# Substitutions in a minibinder against YhbS

The target is the putative N-acetyltransferase YhbS.

Target sequence: MMVEQATIGDLPVIVAMRQEASDWLAKKGINQWAVAWPNPEAQAERILSSIRAGETWMIRTDDGDTAATVALDSFSDPQLWTESEQAEPALYLHRLIVRRKFAGLGDDIVEWACRRAGQLGNHWVRIDVWTDNVGLHRYYEQRGFKHVRTLELDYPSGALFQRAATDWREQADADKLAEQPQNLPTSSPN

Starting binder: MALTLEEIKARLTPQQLEIVERIIRFAERQGKDVYETVLALAPRFFDDANIIFDPDGTVYFGS

This is the structural model for those sequences.
């Protein structure tokens, strides 16, 4: 498995992967993601914007099949994080989608994200999750994230978690290695 | 031509509609423009999804 920064050419694969996962969930009665907001074109444009910013990553098999995608950005949302926290170097993890065919890959992606954050000089990998999504809170806590606080917003996304990235050399020894080609500084389309 | 809020709501699934209605109530309680607040915040729940399959058959999903 290899981790590679997404290119513009990856947009169709990312859209298809999201649709595959949402279709499976819809068959189980979970329809939160079934309709692209507010339409497919607008959703695709937001994904493309993240790709152009260099924030989107692809996890691929050696054969080039796409197994997962994740976004890492440097934006500290001031509604969520204090001024002191905003001053700390951190990466923010979003949109972790693991295809059903590659179940279990989430562990490796989280380890990779923390190692990459540390290699770049960040202190933290941070997330915000919906305050009552206990399952997702547990998922990240079991993977070394610590609860920071849950905000009293009238609004659902204010449970804040972070994981230290400062031990990245020790983490690299334990990492099952979804690795990126760090010697290839190109973002050119394939 | 931009869709009205009612036109947008008519296209949503029940779970999406419930989320949008929570955003509407939030905007009303904060005295914010409802339409602009819905457009700004809904992508966090409809795009910014974690969907993670584990080998034991568990799926973790949410914003």
């Amino acid at each position: 498995m290899m981790v590679e920064q997404a290119t513009i050419g990856d947009l169709p694969v990312i859209v298809a992967m999201r649709q595959e996962a949402s279709d499976w969930l819809a068959k189980k009665g979970i329809n939160q993601w079934a309709v692209a907001w507010p339409n497919p074109e607008a959703q695709a444009e937001r994904i493309l914007s993240s790709i152009r910013a260099g924030e989107t990553w692809m996890i691929r098999t050696d054969d080039g099949d796409t197994a997962a995608t994740v976004a890492l950005d440097s934006f500290s949302d001031p509604q969520l994080w204090t001024e002191s926290e905003q001053a700390e170097p951190a990466l923010y993890l979003h949109r972790l989608i693991v295809r059903r065919k590659f179940a279990g890959l989430g562990d490796d992606i989280v380890e990779w994200a923390c190692r990459r954050a540390g290699q770049l000089g960040n202190h933290w990998v941070r997330i915000d999750v919906w305050t009552d999504n206990v399952g997702l809170h547990r998922y990240y806590e079991q993977r070394g994230f610590k609860h920071v606080r849950t905000l009293e917003l009238d609004y659902p996304s204010g449970a804040l978690f972070q994981r230290a990235a400062t031990d990245w050399r020790e983490q690299a020894d334990a990492d099952k290695l979804a690795e990126q080609p760090q010697n290839l500084p190109t973002s050119s389309p394939n | 031509m931009a869709l009205t809020l009612e036109e947008i709501k008519a296209r949503l699934t029940p779970q999406q509609l419930e989320i949008v209605e929570r955003i509407i109530r939030f905007a009303e309680r904060q005295g914010k423009d409802v339409y602009e607040t819905v457009l700004a915040l809904a992508p966090r729940f409809f795009d910014d999804a974690n969907i993670i399959f584990d080998p034991d058959g568990t799926v973790y999903f949410g914003s």

All structures and binding effects described here were computed, not measured.

## Round 1: Ile51Val and Gly62Ala

The binder's Ile51, in its first strand, lay against target Ala21 and Leu25, while loop residue Gly62 only grazed the target. The pair was predicted to leave binding unchanged, so the starting design remained the reference. Val51 kept its backbone hydrogen bonds but lost Leu25, a loss perhaps offset by Ala62 reaching target Trp33 and Trp130.

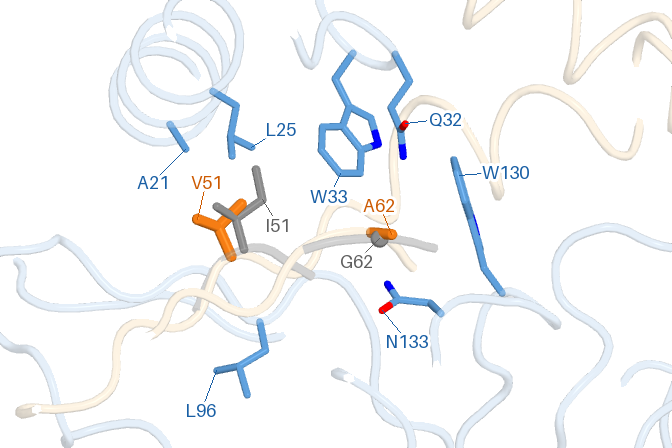
Ile51Val and Gly62Ala near target Ala21, Leu25, Trp33 and Trp130, with old side chains gray, new ones orange and target residues blue. Here and below, any dashes link polar atoms that lie close in one sampled model; the text counts only contacts that most of the models share.

## Round 2: Leu39Met

Leu39, in the binder's third helix, only brushed target Trp37. Methionine was predicted to strengthen binding and entered the reference. Its longer, flexible side chain settled against target Trp37 and Pro38, probably covering nonpolar surface that branched leucine could not reach.

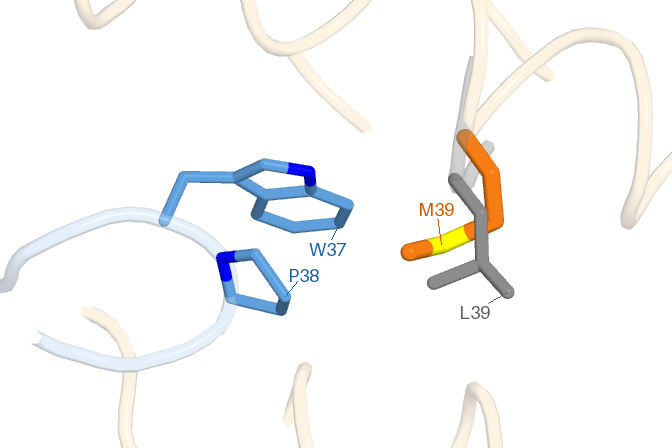
Leu39Met beside target Trp37 and Pro38.

## Round 3: Gln16Phe and Gln30Arg

In the binder's second helix, Gln16 hydrogen-bonded to the backbone of target Gln32 and Val35, while Gln30 made no lasting contact. The calculation disfavored the pair, and it was dropped. Phe16 touched target Trp33, but its ring could not replace the hydrogen bonds, a plausible source of the cost. Arg30 stayed clear of the target.

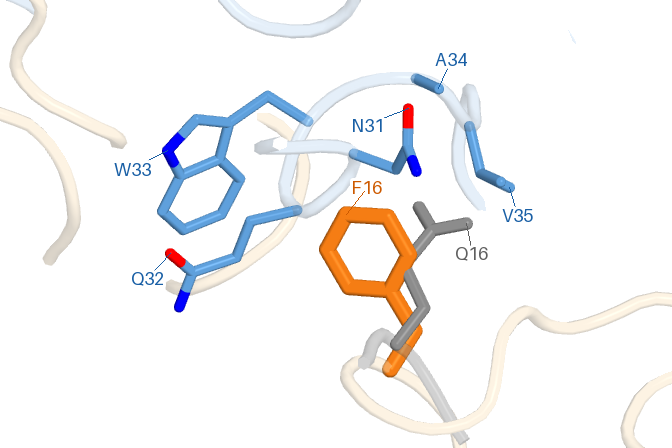
Gln16Phe near target Gln32, Trp33 and Val35.

## Round 4: Arg11Trp and Arg44Leu

The binder's Arg11 hydrogen-bonded to the backbone of target Pro38, and Arg44 formed a salt bridge with target Asp77 in this model. The predicted effect was negative, so the reference stood. Trp11 made only glancing contact and Leu44 had no steady partner, suggesting that polar interactions were surrendered with little packing in return.

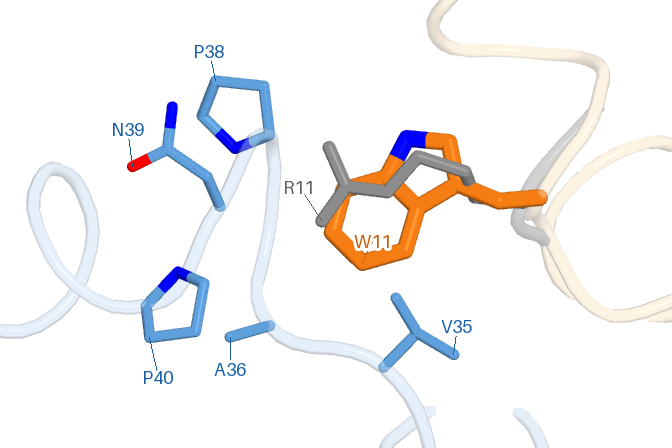
Arg11Trp near target Val35 and Pro38.

## Round 5: Gln15Glu and Ala49Val

Binder Gln15 hydrogen-bonded to the backbone of target Gly29, Asn31 and Gln32, and loop residue Ala49 touched target Trp33. Together, the substitutions were expected to enhance affinity, and both joined the reference. Glu15 kept only a contact with Asn31, whereas Val49 reached target Arg18, Ala21 and Ile97 as well as Trp33. Fuller nonpolar packing may explain the gain, though neither substitution was tested alone.

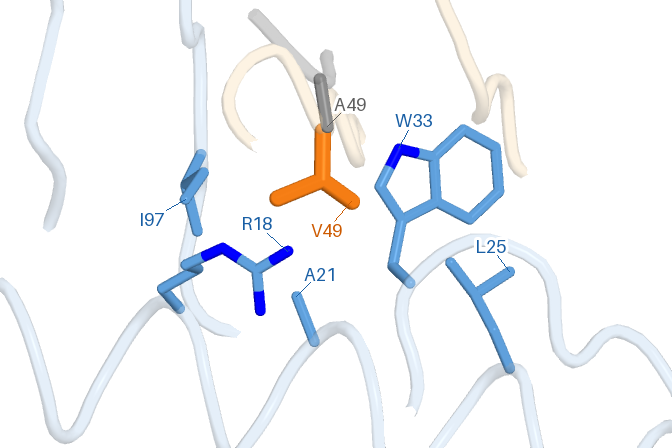
Ala49Val among target Arg18, Ala21, Trp33 and Ile97.

## Round 6: Phe45Tyr and Asp47Pro

In the binder's third helix, Phe45 nestled against target Trp130, Tyr155, Pro156 and Ser157, while Asp47 bonded to target Gln43 and Arg46. The pair was predicted to weaken binding greatly and was discarded. Tyr45 retained only Trp130, and Pro47 merely touched Arg46. The added hydroxyl may have fitted poorly, while proline removed a charge and could have distorted the helix.

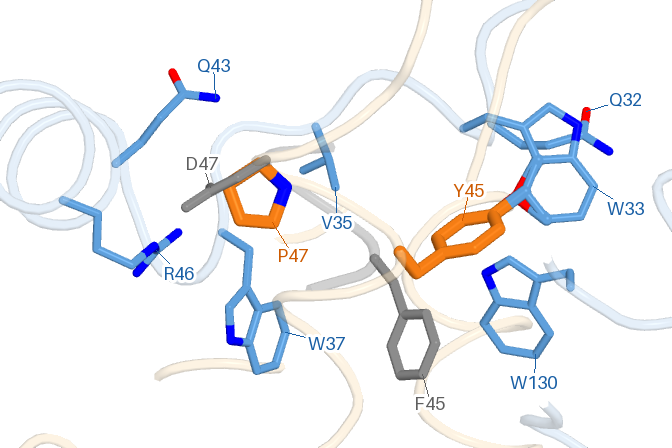
Phe45Tyr and Asp47Pro near target Gln43, Arg46 and Trp130.

## Round 7: Asn50Thr and Val59Tyr

The binder's loop residue Asn50 hydrogen-bonded to the backbone of target Arg95 and Leu96, and Val59, in the second strand, touched target Trp24. The pair was predicted to be harmless but no improvement, and was not kept. Thr50 preserved the bond to Leu96, and Tyr59 additionally reached target Lys28, so small losses and gains may have balanced.

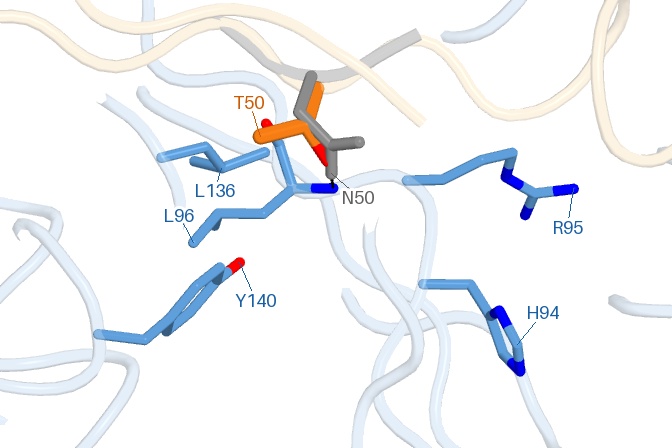
Asn50Thr beside target Arg95 and Leu96.

## Round 8: Glu15Gln and Ile51Phe

Binder Glu15 rested against target Asn31, and Ile51 against target Ala21, Trp24 and Ile97. Predicted affinity hardly moved, and the reference stayed. Gln15 recovered its hydrogen bonds, and Phe51 added target Leu25 while preserving the strand pairing. Those extra contacts brought no net benefit, hinting that Val49 had mattered more than Glu15 in round 5.

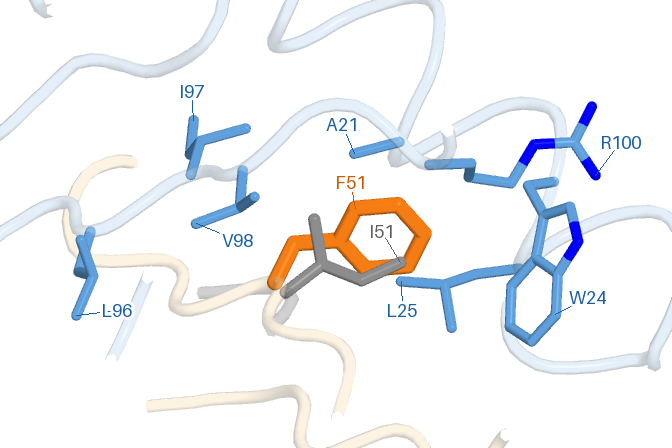
Ile51Phe among target Ala21, Trp24, Leu25 and Ile97.

## Round 9: Met39Leu and Phe61Leu

The binder's Met39 covered target Trp37, and Phe61, in the second strand, lay against target Leu25 and Ile30. This variant was predicted to be very harmful and was set aside. Leu39 again scarcely reached Trp37, undoing round 2. Leu61 kept the same partners, so any further cost from losing the aromatic ring was not evident in its contacts.

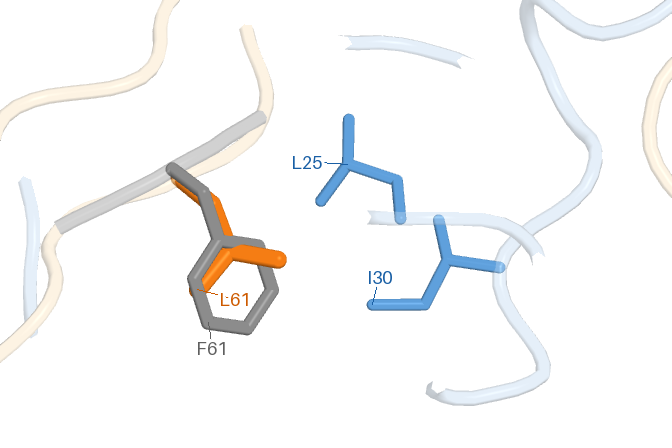
Phe61Leu against target Leu25 and Ile30.

## Round 10: Asp54Phe and Val59Ile

Binder Asp54 formed a salt bridge with target Arg143 but sat near the like-charged target Asp107, while Val59 touched target Trp24. The calculation neither favored nor disfavored the pair, leaving the reference in place. Phe54 lay against target Asp107, Tyr139 and Arg143, and Ile59 kept Trp24. New packing and relief of repulsion may have compensated for the lost salt bridge.

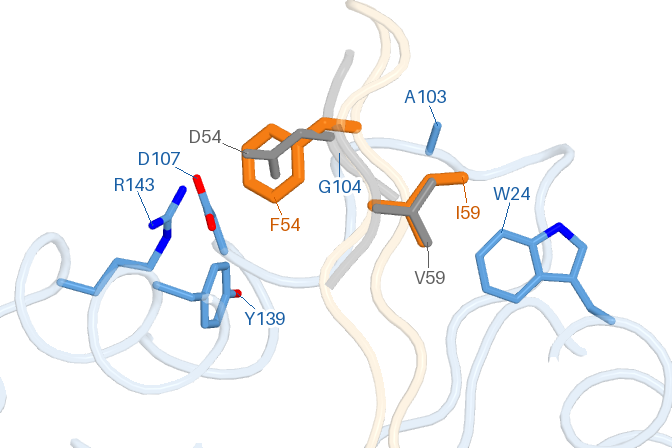
Asp54Phe and Val59Ile near target Trp24, Asp107, Tyr139 and Arg143.

## Round 11: Arg11Lys and Asn50Thr

By now binder Arg11 only skimmed target Val35 and Pro38, while Asn50 still bonded to the backbone of target Arg95 and Leu96. The predicted effect was neutral, and neither substitution was retained. Lys11 remained peripheral, and Thr50 touched Leu96 without hydrogen bonding, suggesting that Asn50's bonds contributed little.

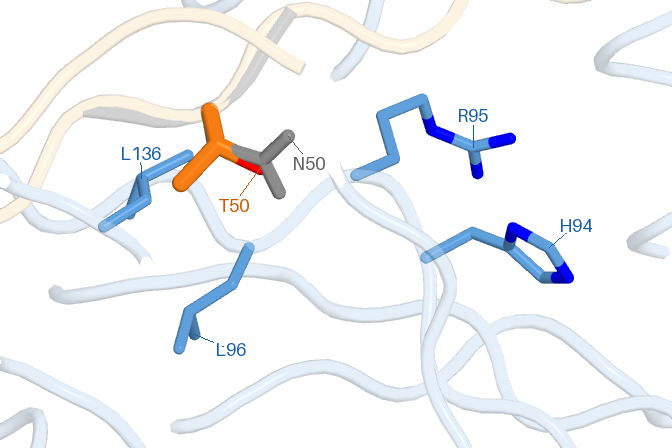
Asn50Thr near target His94, Arg95 and Leu96.

## Round 12: Asn50Val and Phe53Met

Binder Asn50 had the same hydrogen bonds, and Phe53, in the first strand, lay along target Val98, Arg99, Arg100 and Ala103. No real change in affinity was expected, and the reference held. Val50 made little contact, again suggesting a tolerant position. Met53 kept most of the ring's partners and the backbone bond to target Gly104, apparently an adequate nonpolar stand-in.

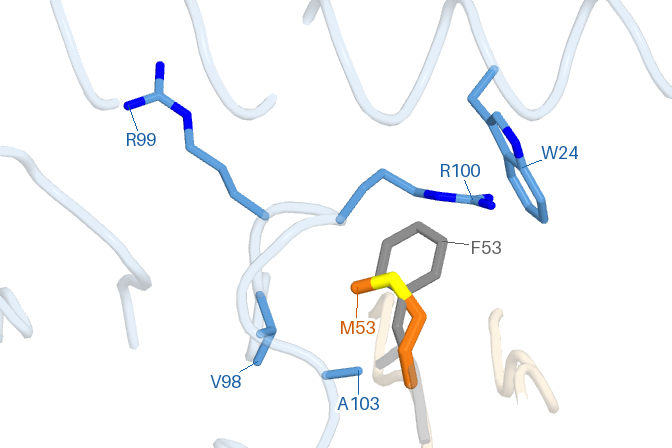
Phe53Met beside target Val98, Arg99, Arg100 and Ala103.

## Round 13: Val38Ala and Phe46Leu

Val38 and Phe46, in the binder's third helix, both pressed against target Trp37. The pair was predicted to be helpful and became part of the reference. Both smaller side chains still touched Trp37, while neighboring binder Asp47 gained a salt bridge with target Arg18 and a hydrogen bond to the Trp37 backbone. Less bulk may have let the helix seat better, though the credit cannot be divided.

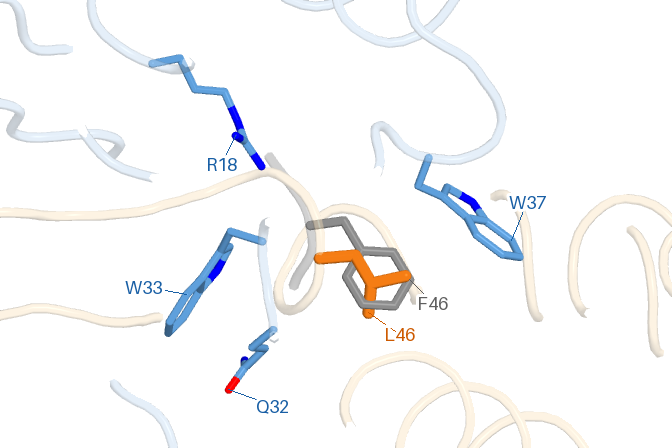
Phe46Leu near target Arg18 and Trp37.

## Round 14: Glu15Asp and Leu46Glu

Binder Glu15 now hydrogen-bonded to the backbone of target Asn31, and Leu46 leaned on target Trp37. The substitutions were expected to reduce affinity sharply and were rejected. Asp15 lost that bond, and although Glu46 formed a salt bridge with target Arg18, the binder's second helix lost contacts with target Asp154 and Tyr155. Burying a carboxylate beside Trp37 may have cost more than the salt bridge returned.

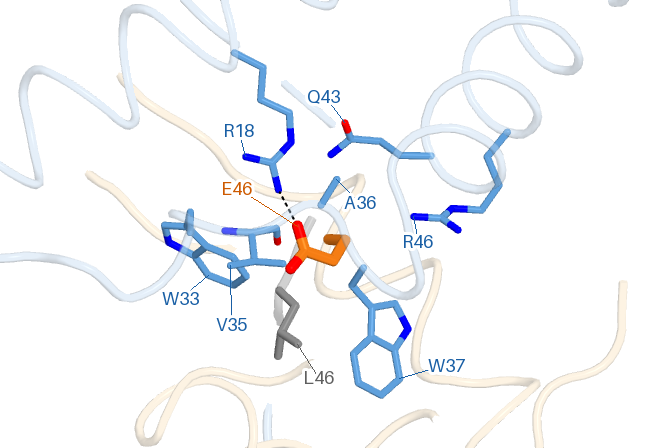
Leu46Glu near target Arg18, Ala36 and Trp37.

## Round 15: Asp47Tyr and Asp48Gln

The binder's Asp47 bridged target Arg18 and Arg46 and hydrogen-bonded to target Gln43, while Asp48 lay against target Arg95. The calculation strongly disfavored the pair, which was not adopted. The variant could not be placed reliably on the target, so its contacts are unknown. Removing negative charge from this arginine-rich region is a plausible cause.

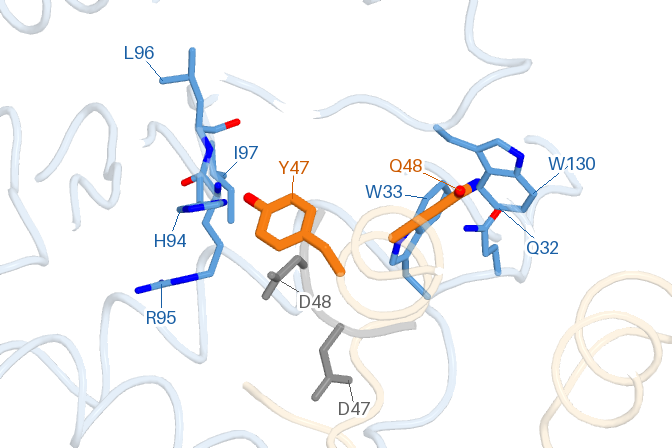
Asp47Tyr and Asp48Gln laid onto the reference's pose, near target Trp33, His94 and Arg95.

## Round 16: Thr13Trp

Thr13, in a binder loop, hydrogen-bonded to the backbone of target Asn31. Tryptophan was predicted to make no appreciable difference and was not carried forward. It lay against target Asn31 and Ala34, apparently exchanging the hydrogen bond for packing of similar value.

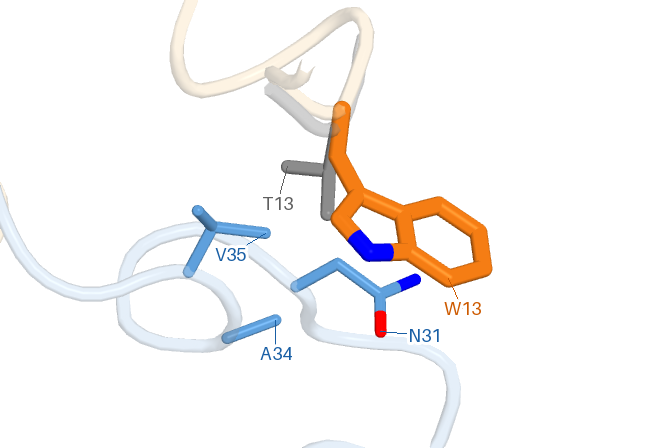
Thr13Trp beside target Asn31 and Ala34.

## The final design

The best design was the reference from round 13, carrying Gln15Glu, Val38Ala, Leu39Met, Phe46Leu and Ala49Val. It was predicted to bind far more strongly than the starting design, with a confidently modelled interface.

Final binder: MALTLEEIKARLTPEQLEIVERIIRFAERQGKDVYETAMALAPRFLDDVNIIFDPDGTVYFGS

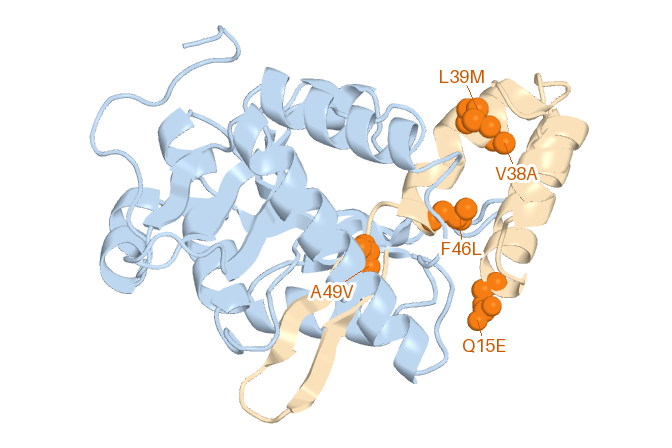
The final complex, with the target pale blue, the binder pale orange and side chains that differ from the start as orange spheres.

## What this target wants

The predictions favored well-fitted nonpolar side chains around target Trp37: methionine at binder position 39, the only gain traced to a single substitution, and alanine at 38 together with leucine at 46. They also favored designs with valine at 49, beside target Trp33, and phenylalanine at 45 and 61.

Among the binder's polar residues, the calculations supported keeping Asp47 and Asp48 facing the target's arginines, Gln16 bonded to the target backbone, and Arg44 near an acidic partner, though this evidence came from paired substitutions. Binder positions 51 and 53 anchored the first strand through backbone hydrogen bonds and accepted other nonpolar side chains, while 13, 50, 54 and 59 also appeared tolerant.

The predictions argued against placing a charge at 46, replacing Asp47 with proline or tyrosine, or trading the polar side chains at 16 and 44 for hydrophobic ones. Extra contacts alone did not reliably improve predicted binding.